Designing a minibinder against phosphoglycolate phosphatase

The starting design is a small helical binder of 63 residues that rests against a mostly helical patch of phosphoglycolate phosphatase from Burkholderiaceae. Everything said here about structure and binding comes from computation, not measurement.

Target sequence: MKPLLVFDLDGTLVDTARDLVGTLNALLREHDLPTVDMADAQNLIGRGATALIERGFGAHLQDYSSEQRQALLPRFVAYYEAHLLDNTVAYAGVATILEQLRVDGYEMAVCTSKGTGPAKTILEGLGIAHFFLAVCGGDYFPGVKKPEKGHVLGTIEAAGRTFTQGAIYIGDSGVDVKTARNASLPLIYATYGYNDVVAESIDCAGVIATFSELPDAIAALEARI

Starting binder: MLLSHFSEDLIYRILGDDELFDAMEQFRDEYIEEYGEDELENADSAELEEQFKAYAREHGLSV

Backbone model:
Amino acid sequence: MKPLLVFDLDGTLVDTARDLVGTLNALLREHDLPTVDMADAQNLIGRGATALIERGFGAHLQDYSSEQRQALLPRFVAYYEAHLLDNTVAYAGVATILEQLRVDGYEMAVCTSKGTGPAKTILEGLGIAHFFLAVCGGDYFPGVKKPEKGHVLGTIEAAGRTFTQGAIYIGDSGVDVKTARNASLPLIYATYGYNDVVAESIDCAGVIATFSELPDAIAALEARI
Amino acid sequence: MLLSHFSEDLIYRILGDDELFDAMEQFRDEYIEEYGEDELENADSAELEEQFKAYAREHGLSV
Repeated sequence: MKPLLVFDLDGTLVDTARDLVGTLNALLREHDLPTVDMADAQNLIGRGATALIERGFGAHLQDYSSEQRQALLPRFVAYYEAHLLDNTVAYAGVATILEQLRVDGYEMAVCTSKGTGPAKTILEGLGIAHFFLAVCGGDYFPGVKKPEKGHVLGTIEAAGRTFTQGAIYIGDSGVDVKTARNASLPLIYATYGYNDVVAESIDCAGVIATFSELPDAIAALEARI
Repeated sequence: MLLSHFSEDLIYRILGDDELFDAMEQFRDEYIEEYGEDELENADSAELEEQFKAYAREHGLSV
């Protein structure tokens, strides 16, 4: 039986940086603060909205009341959810390669820190949701979120599979490295994404510099196990 | 960056409580002074969260 392919969303399947950094900059403008450049923020996307807020607001958080600080994340989420698809696109080759993998007999699922609703909306809007047996965001399993292994192990189960049937994790960030390690899953690391760790500093089963390299990386991994 | 290491529940509580927020900033500054910024950025998140919780309790704060 072919292994289940479990994908991260942001920085792996879909380039969400413009909309996420755009959301941060919208909040910064609402607060009369300097905006940030993409280069200064995009590698934080895998760490979530809090990391973006922390980078953009920085020391200014000290000047806010607790009520003002607590309002930032809800405002970020509300703005982002209203703009999910403004600039968000799938990486080059994603739809073509996912179809190739489907035809080759691979089943696929998504395991993302992003909320399940927004994740599904993005995948549907980009025409690739139909490839995935399950889409499990950070809110899908109450109290359980990657890098905790329960998030990805629960995703495997939600896809109708068992851990012993085999799975390969595909991701682009340190959270994905930790998730794969914690769940004892092989990782294929995407260097085209929002890398906050370098591939040489991690133990991964394969590396892809473009999504189109994925079928060969999977075949190479399967030949070794 | 320290807050992005923590669980969402802890982040929400820190942002909503001035004493916890001040403790978080003091913990961050002491950590950086002792180990450096690179060590903070590369720290294990679960370990760092437990270290902060212990720090807060030593300062009389509920986490």

The binder's opening loop, Met1 to Ser4, runs along target Ala51 and Glu54, hydrogen bonding to the latter through backbone contacts. In its first helix, Ile11 meets target Thr50, while Tyr12 and Leu15 lie by target Gln70 and Arg69. From the second helix, Phe21 nestles against target Leu61, Gln62 and Arg69, and Glu25 hydrogen bonds to Gln62. Salt bridges join binder Glu8, Asp18 and Glu41 to target Lys145, Arg69 and Arg47, respectively.

Each round makes replacements in the template, the best design so far, and is judged against it.

Problem: What does L3H + E25P do to the opening loop and second helix?

Solution: It is predicted to weaken binding. His3 still hydrogen bonds to target Glu54, but Pro25 gives up target Gln62, and the binder shifts, pulling Met1 off target Leu44 and Ala51. Proline lacks a backbone NH and may disturb the helix. The template stays.

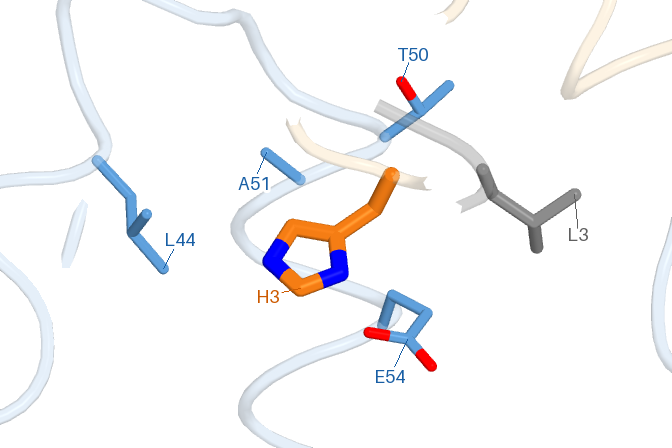
L3H near target Leu44, Thr50, Ala51 and Glu54, with the old side chain gray, the new one orange and the target blue. These views use one predicted model apiece and draw its polar contacts as dashes; the text goes by what most predictions agree on, which may be fewer bonds.

Problem: How does S4A + L15M fare?

Solution: Predicted binding is essentially unchanged, so the template stays. Ala4 keeps serine's contacts with target Ala51 and Glu54, and Met15 holds target Arg69 while letting go of Gln70. The hydrogen bonds here involve backbone atoms, which may explain the tolerance.

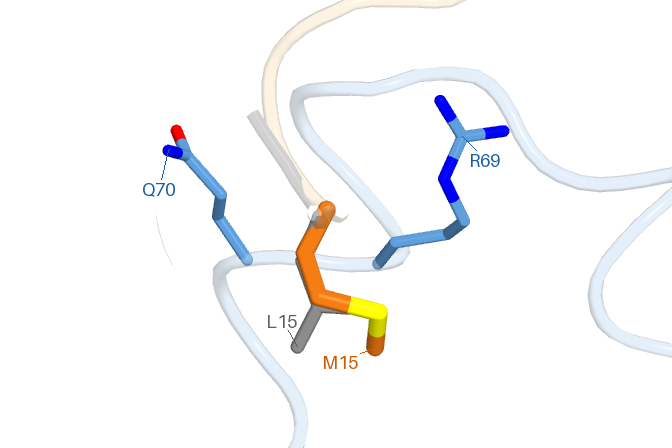
L15M beside target Arg69 and Gln70.

Problem: What follows from L2P + L3K + E8K?

Solution: The predicted effect is strongly negative. No reliable binding arrangement emerges, and the set is dropped. Proline could disrupt the loop's backbone bonding to target Glu54, while Lys8 puts a positive charge where glutamate paired with target Lys145.

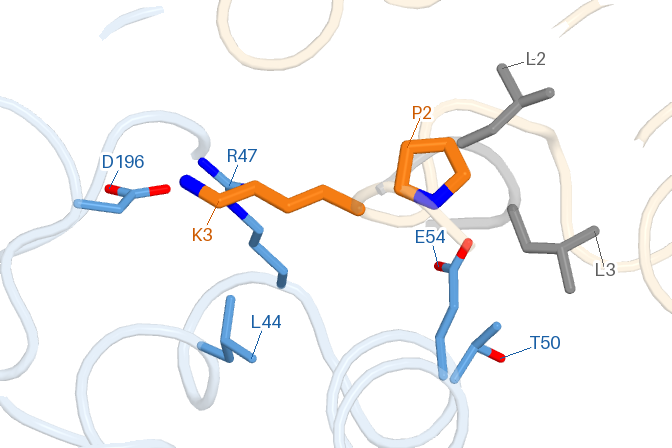
L3K and L2P laid onto the template's pose, with target Leu44, Arg47, Thr50, Glu54 and Asp196.

Problem: How does the start of the second helix take D17E + D18E + F21S?

Solution: The variant comes out far behind in the prediction and cannot be placed with confidence. Binder Asp17 only grazed the target, but Asp18 and Phe21 both held target Arg69. Lengthening the acid and removing the ring may undo that grip. The template stays.

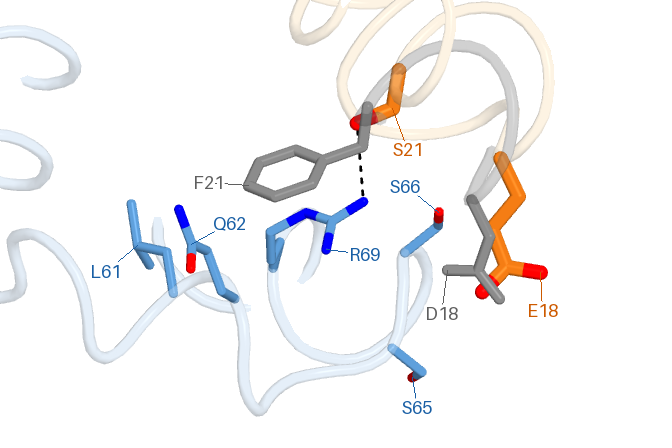
D18E and F21S among target Leu61, Gln62, Ser65, Ser66 and Arg69.

Problem: What about L2S + G16A, in the opening loop and first helix?

Solution: The pair is computed to be unfavorable and is set aside. Ala16 leans on target Gln70, which glycine hardly reached, but Tyr12 loses its hydrogen bond there. Ser2 drifts from target Glu54, and Met1 leaves target Leu44 and Ala51. New contacts from binder Ser4 and Glu8 apparently do not compensate.

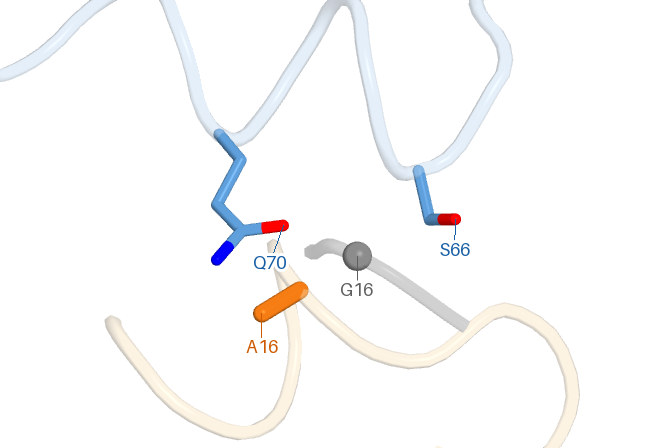
G16A next to target Ser66 and Gln70.

Problem: What is the effect of L3F + E25M + R28K?

Solution: It is predicted to boost binding greatly, and this becomes the template. Where Leu3 touched only target Glu54, Phe3 also reaches Thr50 and Leu61, suggesting that a broad ring fills this space better. Met25 rests on target Gln62 without glutamate's hydrogen bond, and Lys28 makes little contact. Binder Glu8 and Tyr12 now meet target Leu73. The replacements share the credit.

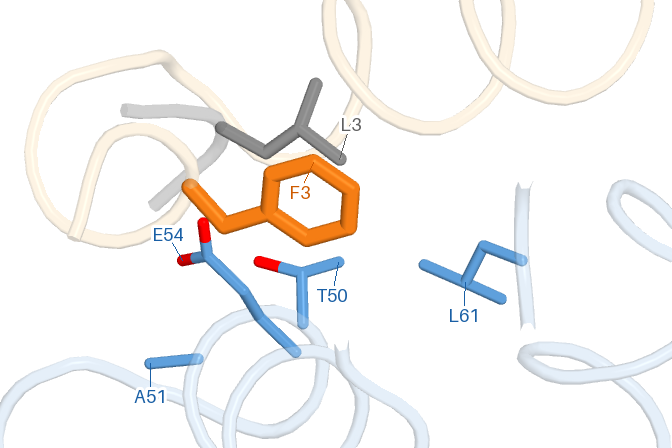
L3F with target Thr50, Ala51, Glu54 and Leu61.

Problem: Where does E8K + F21I lead?

Solution: Binding is predicted to diminish sharply. The binder docks differently: Lys8 leaves target Leu73 for a salt bridge with Asp63, and Ile21 lands on target Leu44, away from phenylalanine's site. A new salt bridge evidently need not mean a better design. The template stays.

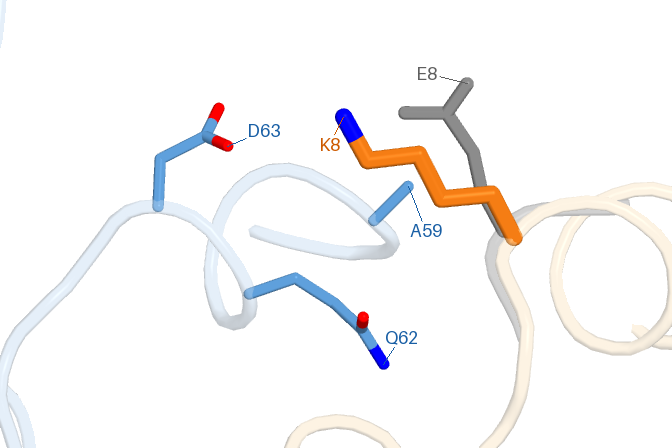
E8K, with the old binder laid onto the new pose, near target Ala59, Gln62 and Asp63.

Problem: How does Y12N + E41R play out in the first and third helices?

Solution: The predicted effect is negative, so neither is kept. Tyr12 spanned target Gln70, Leu73 and Pro74, whereas the small Asn12 just brushes Gln70. Arg41 forfeits the salt bridge to target Arg47, as expected when like charges face each other.

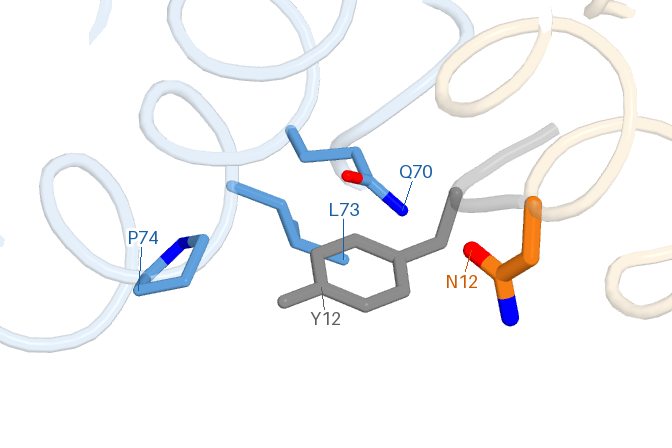
Y12N facing target Gln70, Leu73 and Pro74.

Problem: What happens with L15E + G16Q + D18S, where the first two helices meet?

Solution: The set is computed to be highly unfavorable, with no dependable placement, and is dropped. Leu15 lay against target Arg69 while Asp18 paired with its charge. Serine cannot form that salt bridge, and glutamate is probably a poor stand-in for leucine's nonpolar surface.

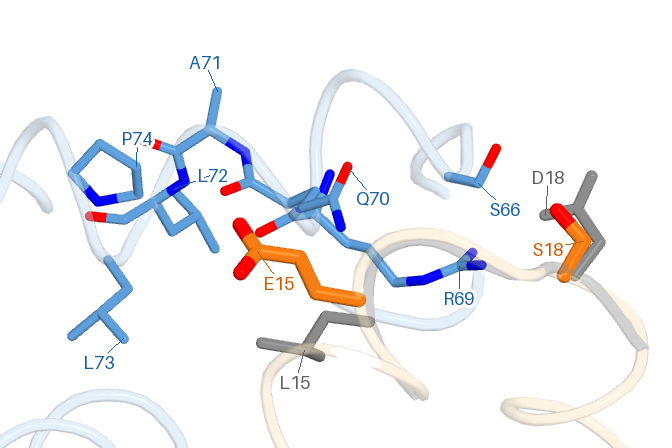
L15E and D18S laid onto the template's pose, with target Ser66 and Arg69 through Pro74.

Problem: How does the first helix respond to E8D + Y12H?

Solution: This is predicted to weaken binding substantially. Asp8 trades target Leu73 for a salt bridge with Lys145, His12 scarcely reaches target Gln70, and Phe3 slips off target Leu61. The smaller ring seems unable to cover tyrosine's patch. The template stays.

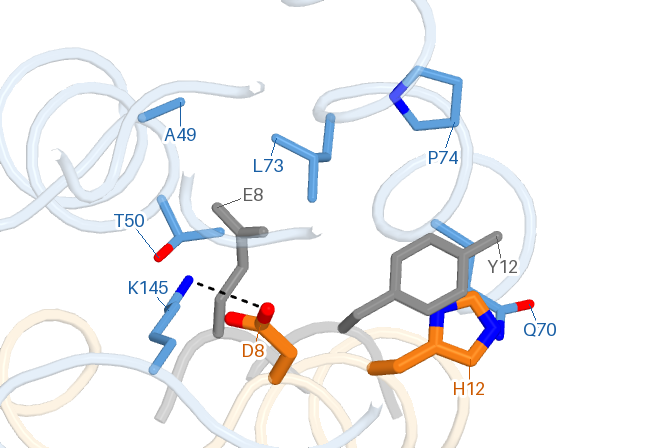
Y12H and E8D with target Ala49, Thr50, Gln70, Leu73, Pro74 and Lys145.

Problem: What does S4L + D17H + E41Q bring?

Solution: It comes out behind in the prediction and is not kept. Leu4 touches target Arg47 as serine did, and His17 stays peripheral, but neutral Gln41 loses the salt bridge to Arg47. Binder contacts with target Leu61 and Leu73 also lapse, for reasons that are not obvious.

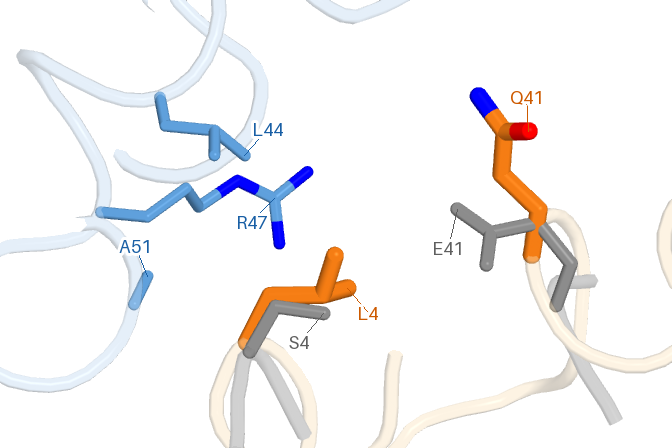
S4L and E41Q near target Leu44, Arg47 and Ala51.

Problem: What comes of L2H + G16D + F21Y?

Solution: A large loss of binding is predicted, and the binder's position becomes uncertain. Tyrosine adds a hydroxyl where Phe21 fitted against target Leu61, Gln62 and Arg69, which might crowd the site. Changing Leu2 or Gly16 could equally be responsible. The template stays.

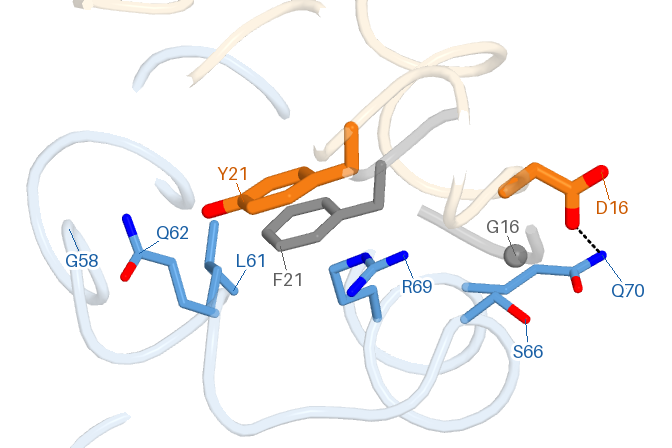
F21Y and G16D with target Gly58, Leu61, Gln62, Ser66, Arg69 and Gln70.

Problem: What does Y12L + G16L do in the first helix?

Solution: The predicted effect is strongly negative, and the template stays. Leu16 gains contact with target Gln70, but Leu12 only skims target Leu73, giving up Gln70 and Pro74. Nonpolar character alone does not appear to replace tyrosine's reach.

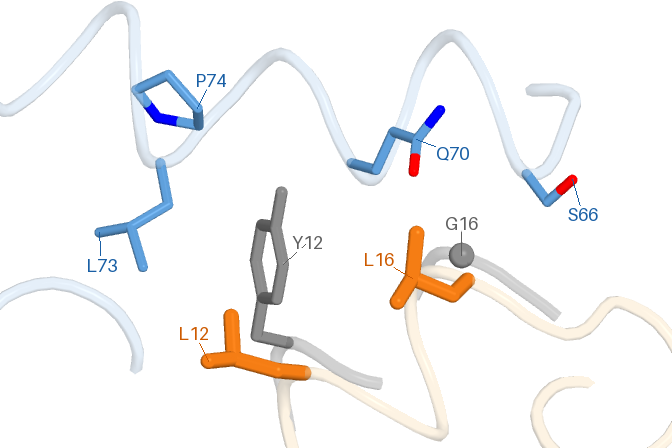
Y12L and G16L beside target Ser66, Gln70, Leu73 and Pro74.

Problem: How does F3Y + M25R compare?

Solution: It is predicted to strengthen binding and becomes the template. Tyr3 keeps phenylalanine's contacts with target Thr50, Glu54 and Leu61. Arg25 lies along target Gln62 and adds a hydrogen bond that methionine lacked, while binder Lys28 now forms a salt bridge with target Glu54. These polar links may explain the gain, though neither replacement is tested alone.

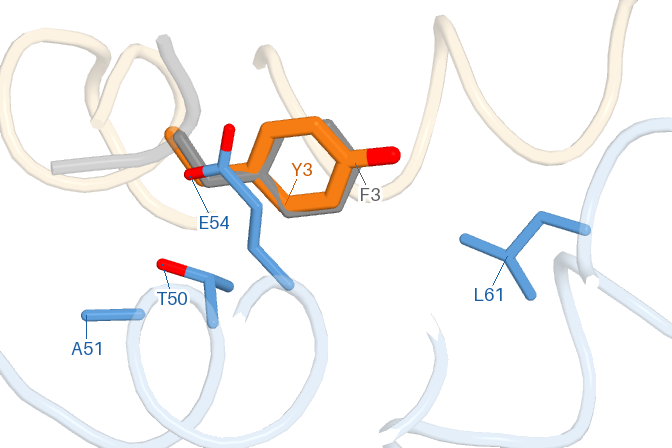
F3Y with target Thr50, Ala51, Glu54 and Leu61.

Problem: What is the result of Y3L + R25L?

Solution: The pair comes out far behind in the prediction and is dropped. Leu3 loses target Thr50 and Leu61, and Leu25 cannot hydrogen bond to target Gln62. Binder Tyr12 leaves target Leu73 and Pro74, and Glu8 returns to target Lys145. Much of the starting interface reappears, consistent with the ring at position 3 helping to seat the binder.

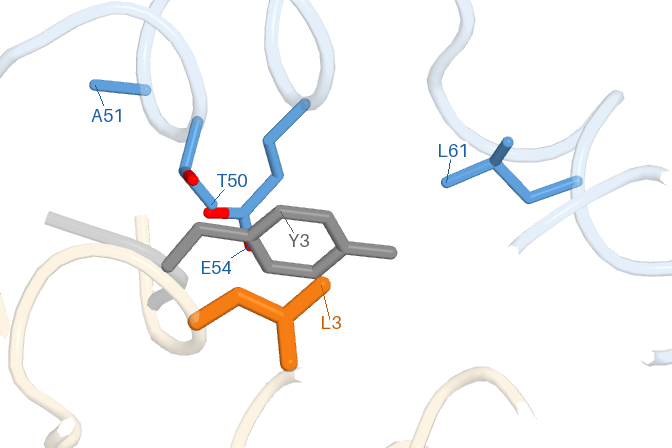
Y3L with target Thr50, Ala51, Glu54 and Leu61.

Problem: How does L2A + F21D turn out?

Solution: It is computed to be very unfavorable, yielding no trustworthy complex. Ala2 could in principle keep the backbone bond to target Glu54, so the likelier cause is a small acid replacing the Phe21 ring beside nonpolar target Leu61. The template stays.

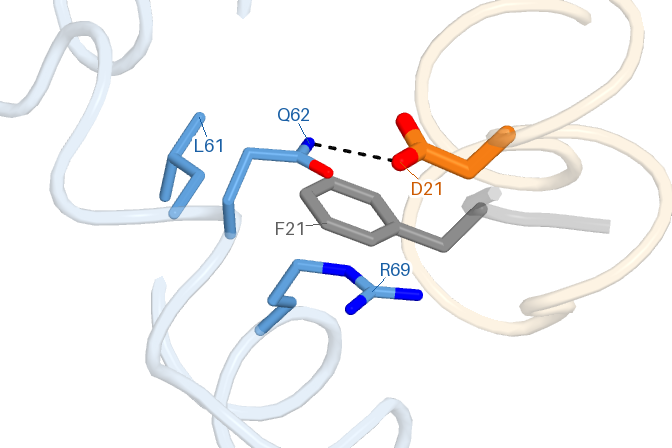
F21D with target Leu61, Gln62 and Arg69.

Problem: What does L2F + R13H change?

Solution: The prediction is about level, and the template stays. Phe2 preserves the backbone bond to target Glu54, and His13, like arginine, hardly meets target Gln70. Binder Tyr12 loses target Leu73 and Arg25 loses its hydrogen bond to target Gln62 at no evident cost, so those contacts may be individually dispensable.

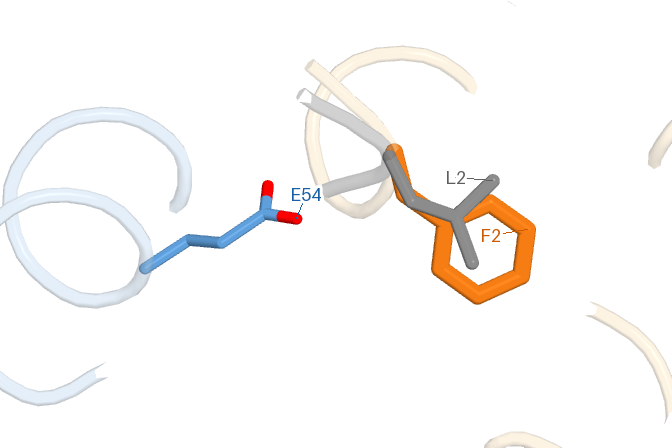
L2F beside target Glu54.

Problem: What follows from L2R + Y3R + Y12S?

Solution: Binding is predicted to diminish steeply, with no convincing placement. The rings that covered target Thr50 and Leu61 on one side and Leu73 and Pro74 on the other are both gone, and the new arginines may be repelled by target Arg47 and Arg55. The template stays.

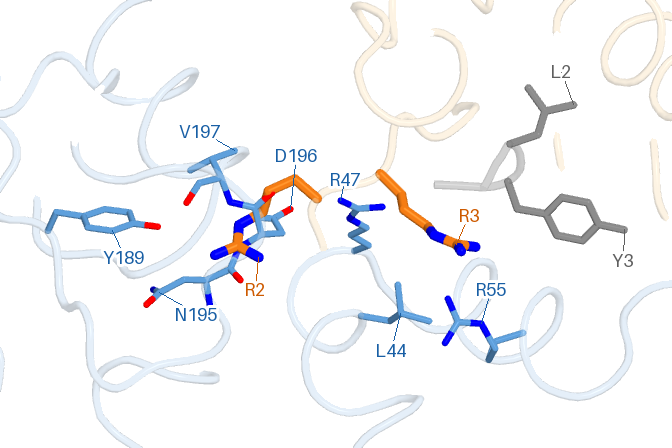
Y3R and L2R laid onto the template's pose, with target Leu44, Arg47, Arg55, Tyr189, Asn195, Asp196 and Val197.

The best design overall comes from the F3Y + M25R round and differs from the start by L3Y + E25R + R28K. It comes out far ahead of the start in the prediction, with a confidently modelled interface.

Final binder: MLYSHFSEDLIYRILGDDELFDAMRQFKDEYIEEYGEDELENADSAELEEQFKAYAREHGLSV

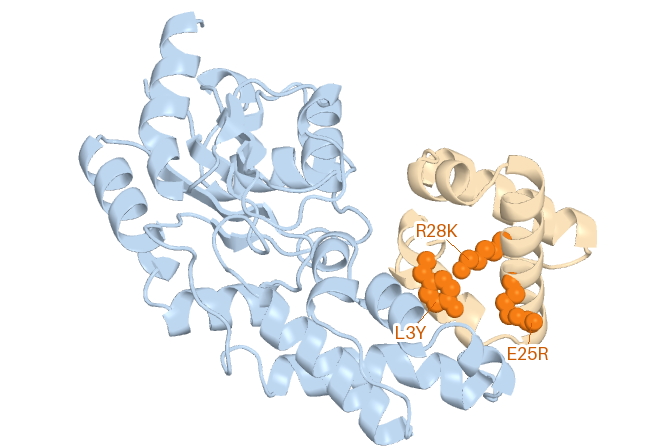
The final complex, with the target pale blue, the binder pale orange and the side chains that differ from the start as orange spheres.

Because replacements always come in groups, the lessons for single positions are inferences. The predictions favor aromatic anchors on the binder: tyrosine or phenylalanine at position 3 across target Thr50, Glu54 and Leu61, tyrosine at 12 over target Gln70, Leu73 and Pro74, and phenylalanine at 21 against target Leu61, Gln62 and Arg69. Around them, they favor leucine or methionine at 15, acids at 18 and 41 for target Arg69 and Arg47, arginine at 25 for target Gln62, and lysine at 28 for target Glu54.

The opening loop should keep its backbone bonding to target Glu54, with leucine or phenylalanine at 2. Every variant that replaces binder Glu8 or Gly16 also falls behind in the prediction, so both are best left alone. The changes to avoid are shrinking or charging the aromatic anchors, putting proline in the opening loop or second helix, and removing the acids that face the target's arginines.